# Shaping a minibinder against a MafI family immunity protein

The binder covers a mostly helical surface on a MafI family immunity protein from Bacteroidota, where acidic side chains lie among polar and aromatic ones.

Target sequence: MNKLNDTLNRLIEISKVLGLNDIDLNSAREYVMHNEYGLSFDTLITQLYEYDIEINIEFYELLVQIGKVLNLDENSYSFMKELIRDGKTIPKTVKDELSIVITSLKK

Starting minibinder, 92 residues: MSFPERALEILEAVLEALQNPEVREKVGRQDLVLAASLLQRLFSEAVKEAEPSDREVLLRIAEIGEKLAEATGYKVFAAQAKDAREKERELR

The predicted pose of the binder on its target:
């Protein structure tokens, strides 16, 4: 099983629920389909930041775990911390999914 | 030449290209996202590798990042410029 492929697809779907536009979501999906996992990750974080889409602490923790797998220094995505707000607008389904994905990566 | 100095040269070349109207009109949305992706990693590595002797280069890198944000409309370049300025202050 390719855990990175599955994890990025789940990150993409979480990003969709958080409100990222379909053009950028489809670009990220296409990158995953072509095994361009770094470009998929970069597309998501760059465009989530561009559109000021709120994330929570758990989302950022997921970014940290993916960054470790991609062998990225944290400063490559730490700008995403600015999107962490109070979390009140983040659906429970997203929080539940993040918990599941993060737990599966730590095993 | 230090890595931050090499990064500055690359960033200057990209900014110059994006400020050229003939080039800029041919750069699509996906090209800009790809460029932002690759350049933000170049920024990150330059900031990481910077030593106290690179402080002036970091200020120049930050200035280029601010200009890239203006030229492209992409906020991530402003975020990276801010990181470069913060690193410069840390190295004082």
């Amino acid at each position: 099983m390719n855990k990175l492929n599955d994890t990025l697809n789940r990150l993409i779907e979480i990003s969709k629920v958080l409100g990222l536009n379909d053009i950028d979501l489809n670009s990220a999906r296409e990158y995953v389909m072509h095994n361009e996992y770094g470009l998929s990750f970069d597309t998501l974080i760059t465009q989530l930041y561009e559109y000021d889409i709120e994330i929570n602490i758990e989302f950022y923790e997921l970014l940290v775990q993916i960054g470790k797998v991609l062998n990225l220094d944290e400063n490559s995505y730490s700008f995403m911390k600015e999107l962490i707000r109070d979390g009140k607008t983040i659906p429970k389904t997203v929080k539940d999914e993040l918990s599941i994905v993060i737990t599966s990566l730590k095993k | 030449m230090s890595f931050p100095e090499r990064a500055l040269e690359i960033l200057e070349a990209v900014l110059e290209a994006l400020q050229n109207p003939e080039v800029r009109e041919k750069v699509g949305r996906q090209d800009l996202v790809l460029a932002a992706s690759l350049l933000q990693r170049l920024f990150s590595e330059a900031v990481k590798e910077a030593e106290p002797s690179d402080r002036e280069v970091l200020l120049r890198i930050a200035e280029i990042g601010e200009k890239l944000a203006e030229a492209t409309g992409y906020k991530v370049f402003a975020a990276q410029a801010k990181d470069a300025r913060e690193k410069e202050r840390e190295l004082r």

Binder helix 3 runs past target D24, D42 and the loop bearing D73, while binder helix 5 meets target Y49, E50 and F79. All structures and binding outcomes here are computed, not measured. Each mutant is built from and compared with the baseline, the best design so far. Substitutions are always in the binder.

## 1. Q30R, R41K, V47L, Q80E

Q30 hydrogen-bonds to target S27. R41 forms a salt bridge with target D42, hydrogen-bonds to the G38 backbone and rests against L72. V47 and Q80 graze target N75. Is this mutant a stronger binder than the baseline, or a weaker one?

Prediction: Much weaker, with no reliable binding pose. Lysine keeps the charge but may miss arginine's hydrogen bonds, although no substitution is isolated here.

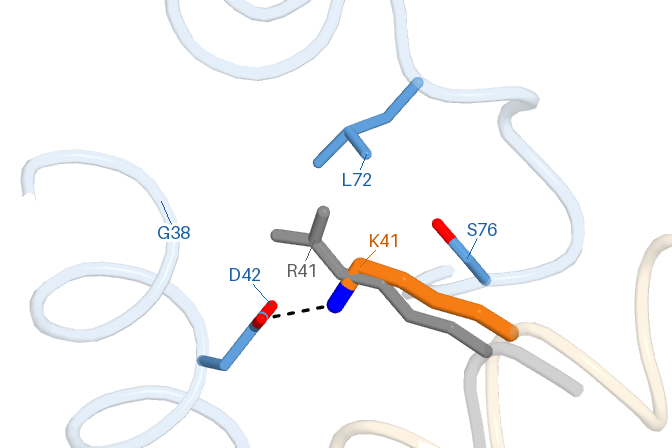
R41K beside target G38, D42 and L72, with the old side chain gray, the new one orange and target residues blue. The close-ups each come from a single predicted structure, whose polar contacts are dashed; some don't hold up in repeat predictions, and the text doesn't count them.

## 2. V33T, A36S, V47L, K75E

V33 sits against target T43 and Q47, while A36 and V47 skim T46 and N75, respectively. K75 lies along target Y49 and E50, hydrogen-bonding to the latter. Would these substitutions be worth keeping?

Prediction: No, binding declines sharply, and the binder cannot be placed with confidence. Repulsion between the new glutamate and target E50 may contribute.

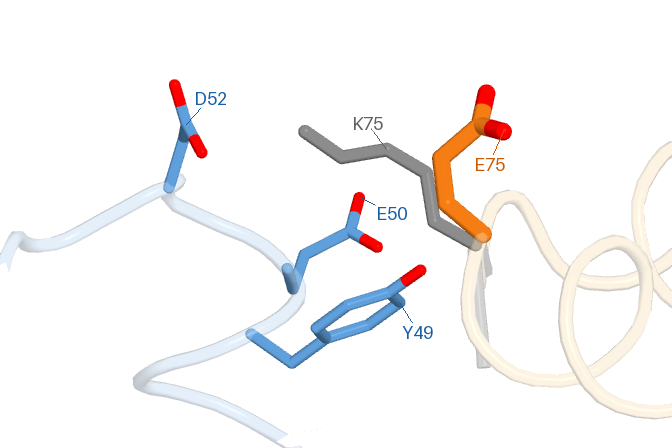
K75E overlaid on the baseline pose, near target Y49, E50 and D52.

## 3. Q30T, K75T, V76H, A79M

Q30 meets target S27, while K75, V76 and A79 together cover target Y49, E50 and F79. Are these substitutions likely to reinforce the interaction?

Prediction: No, they likely undermine it severely, leaving the pose uncertain. Reshaping so much of helix 5 may spoil its fit against the aromatic rings.

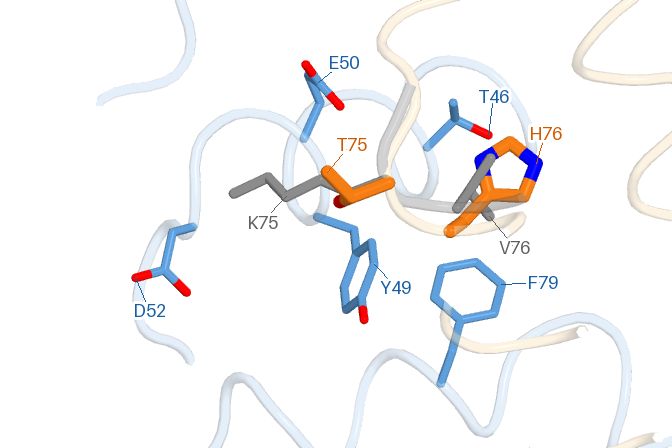
K75T and V76H overlaid on the baseline pose, near target Y49, E50 and F79.

## 4. L38W, Y74K, V76M, Q80Y

Loop residue Y74 rests on target T46 and Q47, and V76 on target F79. L38 and Q80 make only glancing contact. Could these substitutions weaken the interaction?

Prediction: Yes, greatly. No dependable pose emerges, so crowding by the larger residues at 38, 76 and 80 is only a possibility.

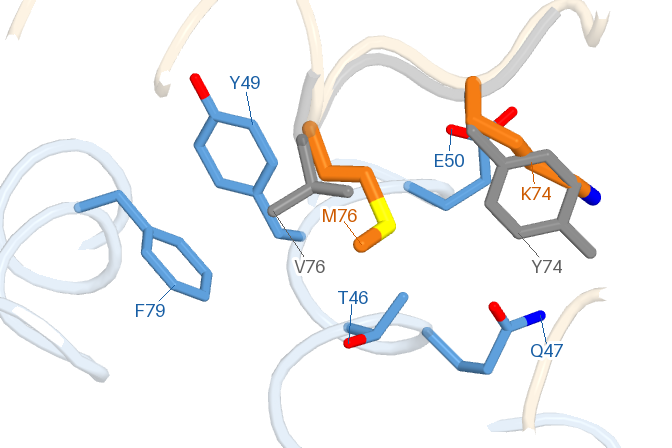
Y74K and V76M overlaid on the baseline pose, near target T46, Q47 and F79.

## 5. Q30Y, S37A, L38V, V76E

Q30, S37 and V76 contact target S27, D42 and F79, respectively, and L38 brushes target L39. Does binding survive these substitutions intact?

Prediction: No, it weakens drastically, with no convincing bound arrangement. One plausible cost is burying glutamate's charge against target F79.

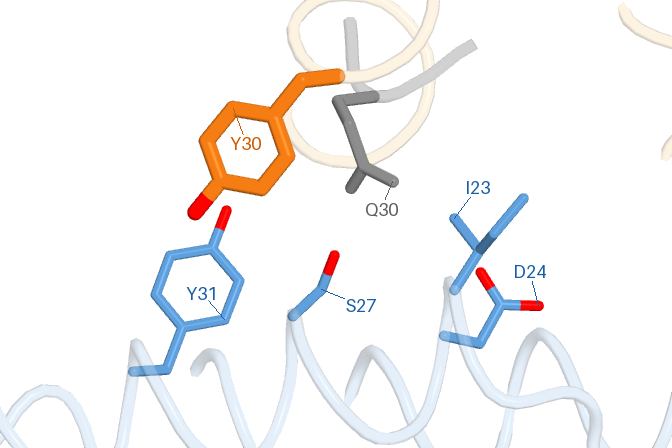
Q30Y overlaid on the baseline pose, near target S27 and Y31.

## 6. E45R, Y74M, D83F

E45 on helix 3 has no lasting contact, Y74 leans on target T46 and Q47, and D83 on helix 5 grazes target S78. Which describes this mutant, stronger or weaker?

Prediction: Stronger, and it becomes the baseline. F83 settles against target N75, S78 and F79, while R45 and M74 touch the target lightly. Binder K48 gains a salt bridge to target D73, though S44 loses its backbone hydrogen bond to target N75. Added packing and less negative charge facing an acidic surface may both help.

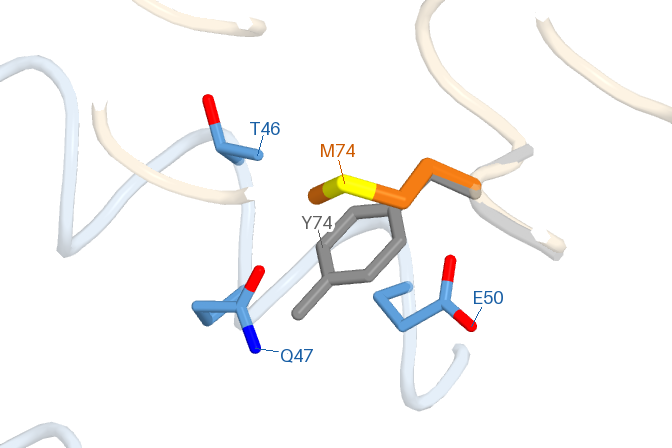
Y74M beside target T46, Q47 and E50.

## 7. R29V, R41V, V76M

On helix 3, R29 pairs with target D24 and hydrogen-bonds to Y51, while R41 pairs with target D42. V76 contacts target F79. Would this set be worth adopting?

Prediction: No, binding falls steeply. M76 still meets target F79, but the valines lose the arginines' salt bridges. That loss probably outweighs a new bridge from binder K82 to target E82.

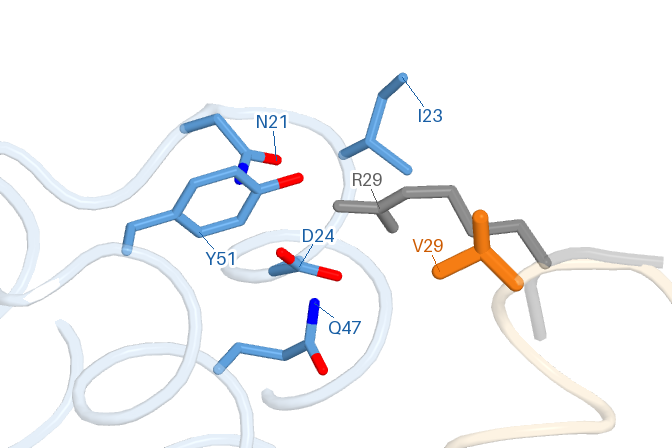
R29V beside target D24, Q47 and Y51.

## 8. F83N

F83 lies against target N75, S78 and F79. Is asparagine here likely to reinforce the interaction?

Prediction: Yes, and this mutant becomes the baseline. N83 hydrogen-bonds to the target N75 backbone, while binder Q80 loses its bond there. Binder S44 gains a hydrogen bond to target N75, and K82 a salt bridge to target E82. This lone substitution earns the credit, perhaps because the polar contacts more than repay the lost packing.

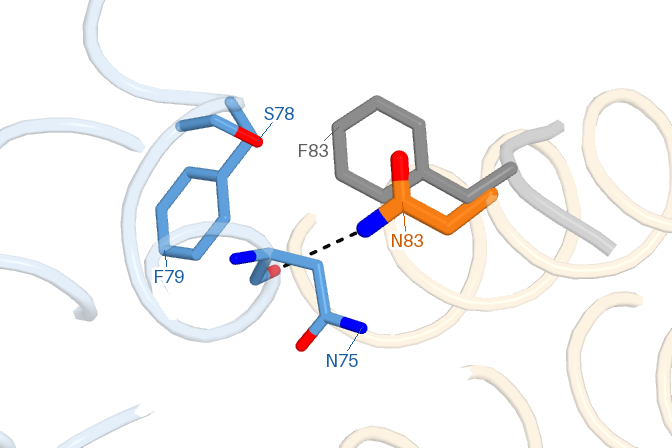
F83N beside target N75, S78 and F79.

## 9. R41N, A79M, K82N

R41 and K82 form salt bridges with target D42 and E82, respectively, and A79 nestles against target Y49 and F79. Could these substitutions weaken binding?

Prediction: Yes, considerably. N41 hydrogen-bonds to target D42 and S76, M79 keeps alanine's partners, and N82 loses contact. Neutral hydrogen bonds seem a poor exchange for charge pairing here.

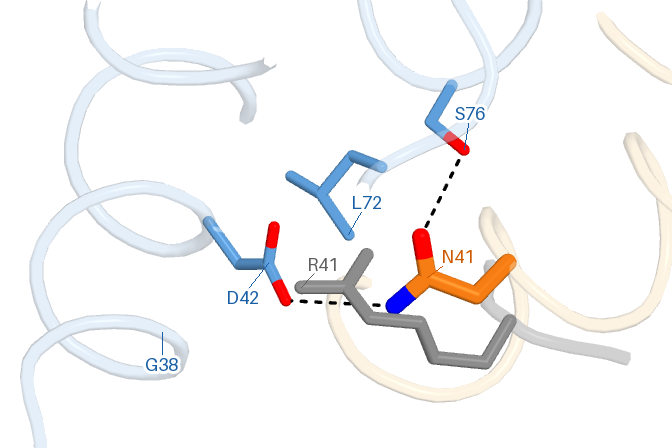
R41N beside target D42, L72 and S76.

## 10. A36M, K48R, G73Q

K48 on helix 3 rests against target D73, while A36 and loop residue G73 just reach target T46 and E50, respectively. Does binding come through intact?

Prediction: No, it weakens greatly. Yet R48 adds a salt bridge to target D73, and M36 and Q73 keep their light contacts. The contacts do not explain this result.

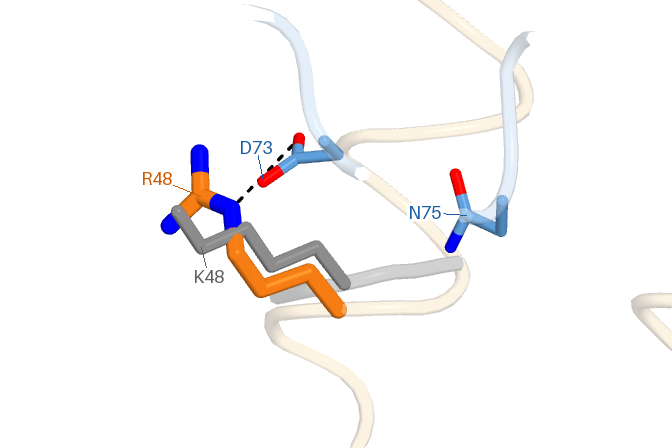
K48R beside target D73 and N75.

## 11. R29D, M74Y, K75R

R29 engages target D24 and Y51, M74 skims target T46, Q47 and E50, and K75 holds target Y49 and E50. Is this mutant stronger or weaker than the baseline?

Prediction: Far weaker. Y74 packs more closely and R75 forms a salt bridge with target D52, but D29 has no stable partner. Putting an acid near target D24 may cost more than those gains return.

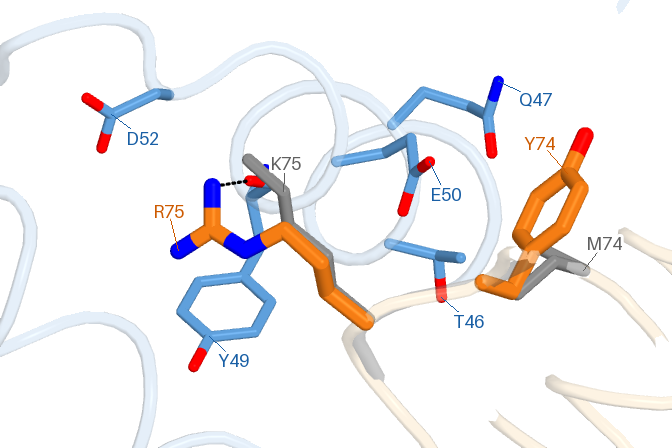
K75R and M74Y beside target T46, Y49, E50 and D52.

## 12. M74E, V76E, Q80L

V76 fits against target T46 and F79, while M74 and Q80 touch the surface only lightly. Would these substitutions be worth carrying forward?

Prediction: No, binding drops sharply and the pose is unresolved. The acidic target may repel the glutamates, and position 76 probably accommodates charge poorly.

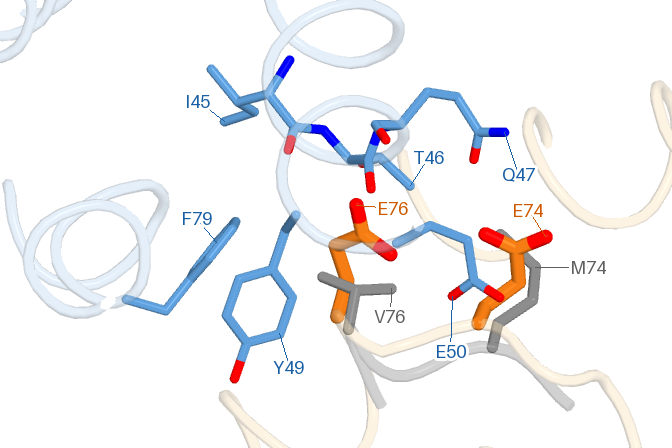
V76E and M74E overlaid on the baseline pose, near target T46, E50 and F79.

## 13. S37T, L38K, Q40N, N83F

On helix 3, S37 hydrogen-bonds to target D42, Q40 bonds to the target S76 backbone, and L38 lacks a steady partner. N83 bonds to the target N75 backbone. Is this set likely to reinforce the interaction?

Prediction: Yes, and it becomes the baseline. T37 rests on target D42, K38 brushes target L39, N40 keeps the backbone bond, and F83 covers target N75 and F79. Binder S44 and Q80 gain bonds to the target backbone at S76 and N75, respectively. Since F83N alone is favorable in mutant 8, the gain may come from helix 3, or from how the substitutions combine.

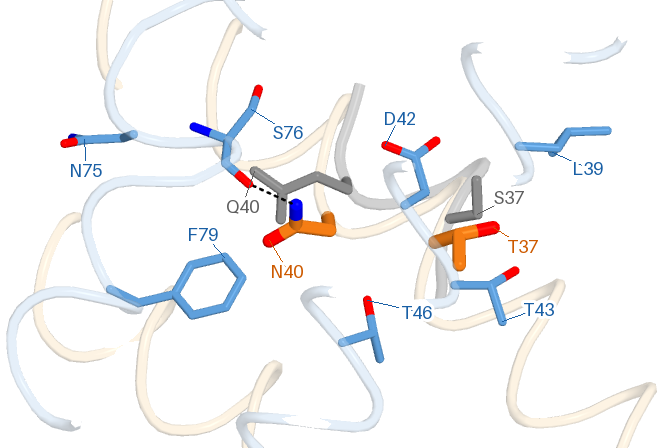
Q40N and S37T beside target D42 and S76.

## 14. V33T, S44K, G73S

V33 contacts target Q47, and G73 grazes target E50. S44 tucks against target N75 and S76, bonding to the latter's backbone. Could these substitutions weaken the interaction?

Prediction: Yes, severely, and no trustworthy pose remains. Lysine may be too long for serine's snug site, though the other substitutions could contribute.

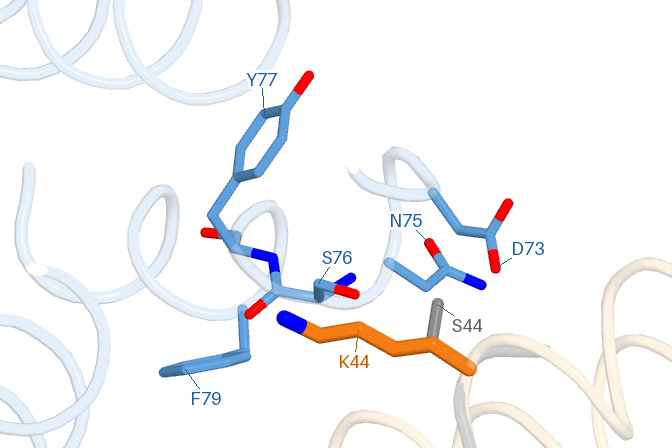
S44K overlaid on the baseline pose, near target D73, N75 and S76.

## 15. N40M, R41M, F83D

N40 bonds to the target S76 backbone, R41 engages target G38, D42 and L72, and F83 covers target N75 and F79. Does binding survive these changes intact?

Prediction: No, it is much weaker. M40 lies against target D42 and F79, but M41 loses contact and D83 scarcely reaches the surface. Nonpolar packing apparently cannot replace the lost salt bridge and hydrogen bonds.

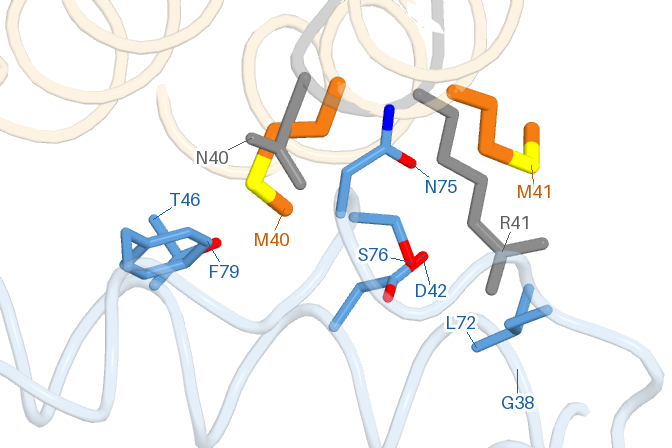
N40M and R41M beside target G38, D42, S76 and F79.

## 16. Q30F

In this baseline, Q30 on helix 3 only skims target I23, D24 and S27. Does phenylalanine make a stronger binder or a weaker one?

Prediction: Neither; it binds about equally, and the baseline stays. F30 brushes target S27 and Y31, suggesting that neither side chain contributes much here.

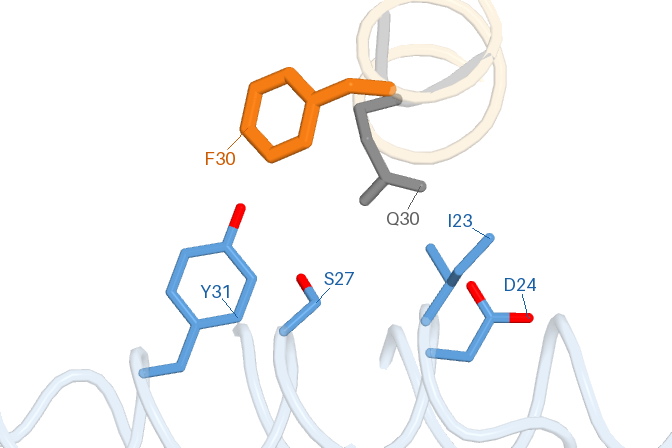
Q30F beside target S27 and Y31.

## 17. R29I, T37Q, R45N

R29 engages target D24 and Y51, T37 rests on target D42, and R45 grazes target D73. Would these substitutions be worth keeping?

Prediction: No, binding declines. Q37 adds a hydrogen bond to target T43, but I29 loses contact and binder K48 loses its salt bridge to target D73. Reduced charge pairing is a likely cause.

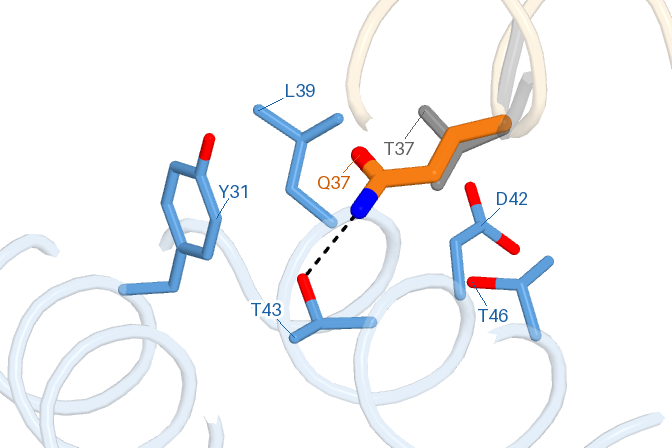
T37Q beside target D42 and T43.

## What this target wants from a binder

Mutant 13 is the best design, predicted to bind far better than the start. It carries S37T, L38K, Q40N, E45R, Y74M and D83F.

Final sequence: MSFPERALEILEAVLEALQNPEVREKVGRQDLVLAATKLNRLFSRAVKEAEPSDREVLLRIAEIGEKLAEATGMKVFAAQAKFAREKERELR

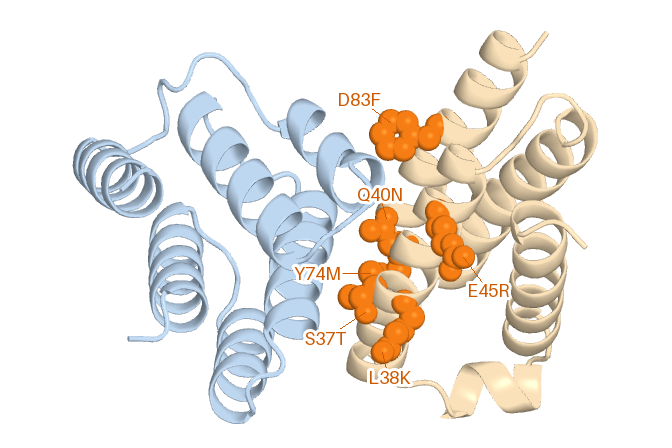
The final complex, with the target pale blue, the binder pale orange and side chains that differ from the start as orange spheres.

On binder helix 3, the predictions favor long, positive side chains facing the target's acids: R29 with D24, R41 with D42, and K48 with D73. Every mutant replacing R29 or R41 fares worse, even with lysine at 41. Compact residues fill the space between: V33 and T37 provide packing, while polar N40 and S44 bond to the target S76 backbone.

On helix 5, they favor K75 against target Y49 and E50, and small, nonpolar V76 and A79 beside target F79. Binder Q80 bonds to the target N75 backbone. Position 83 can use either phenylalanine's packing or asparagine's hydrogen bond.

Most substitutions come in groups, so these preferences are largely inferred. With that caution, the predictions argue against acids at binder positions 29 and 74 to 76, a long side chain at 44, larger residues at 76 and 79, and trading the arginine salt bridges for neutral contacts.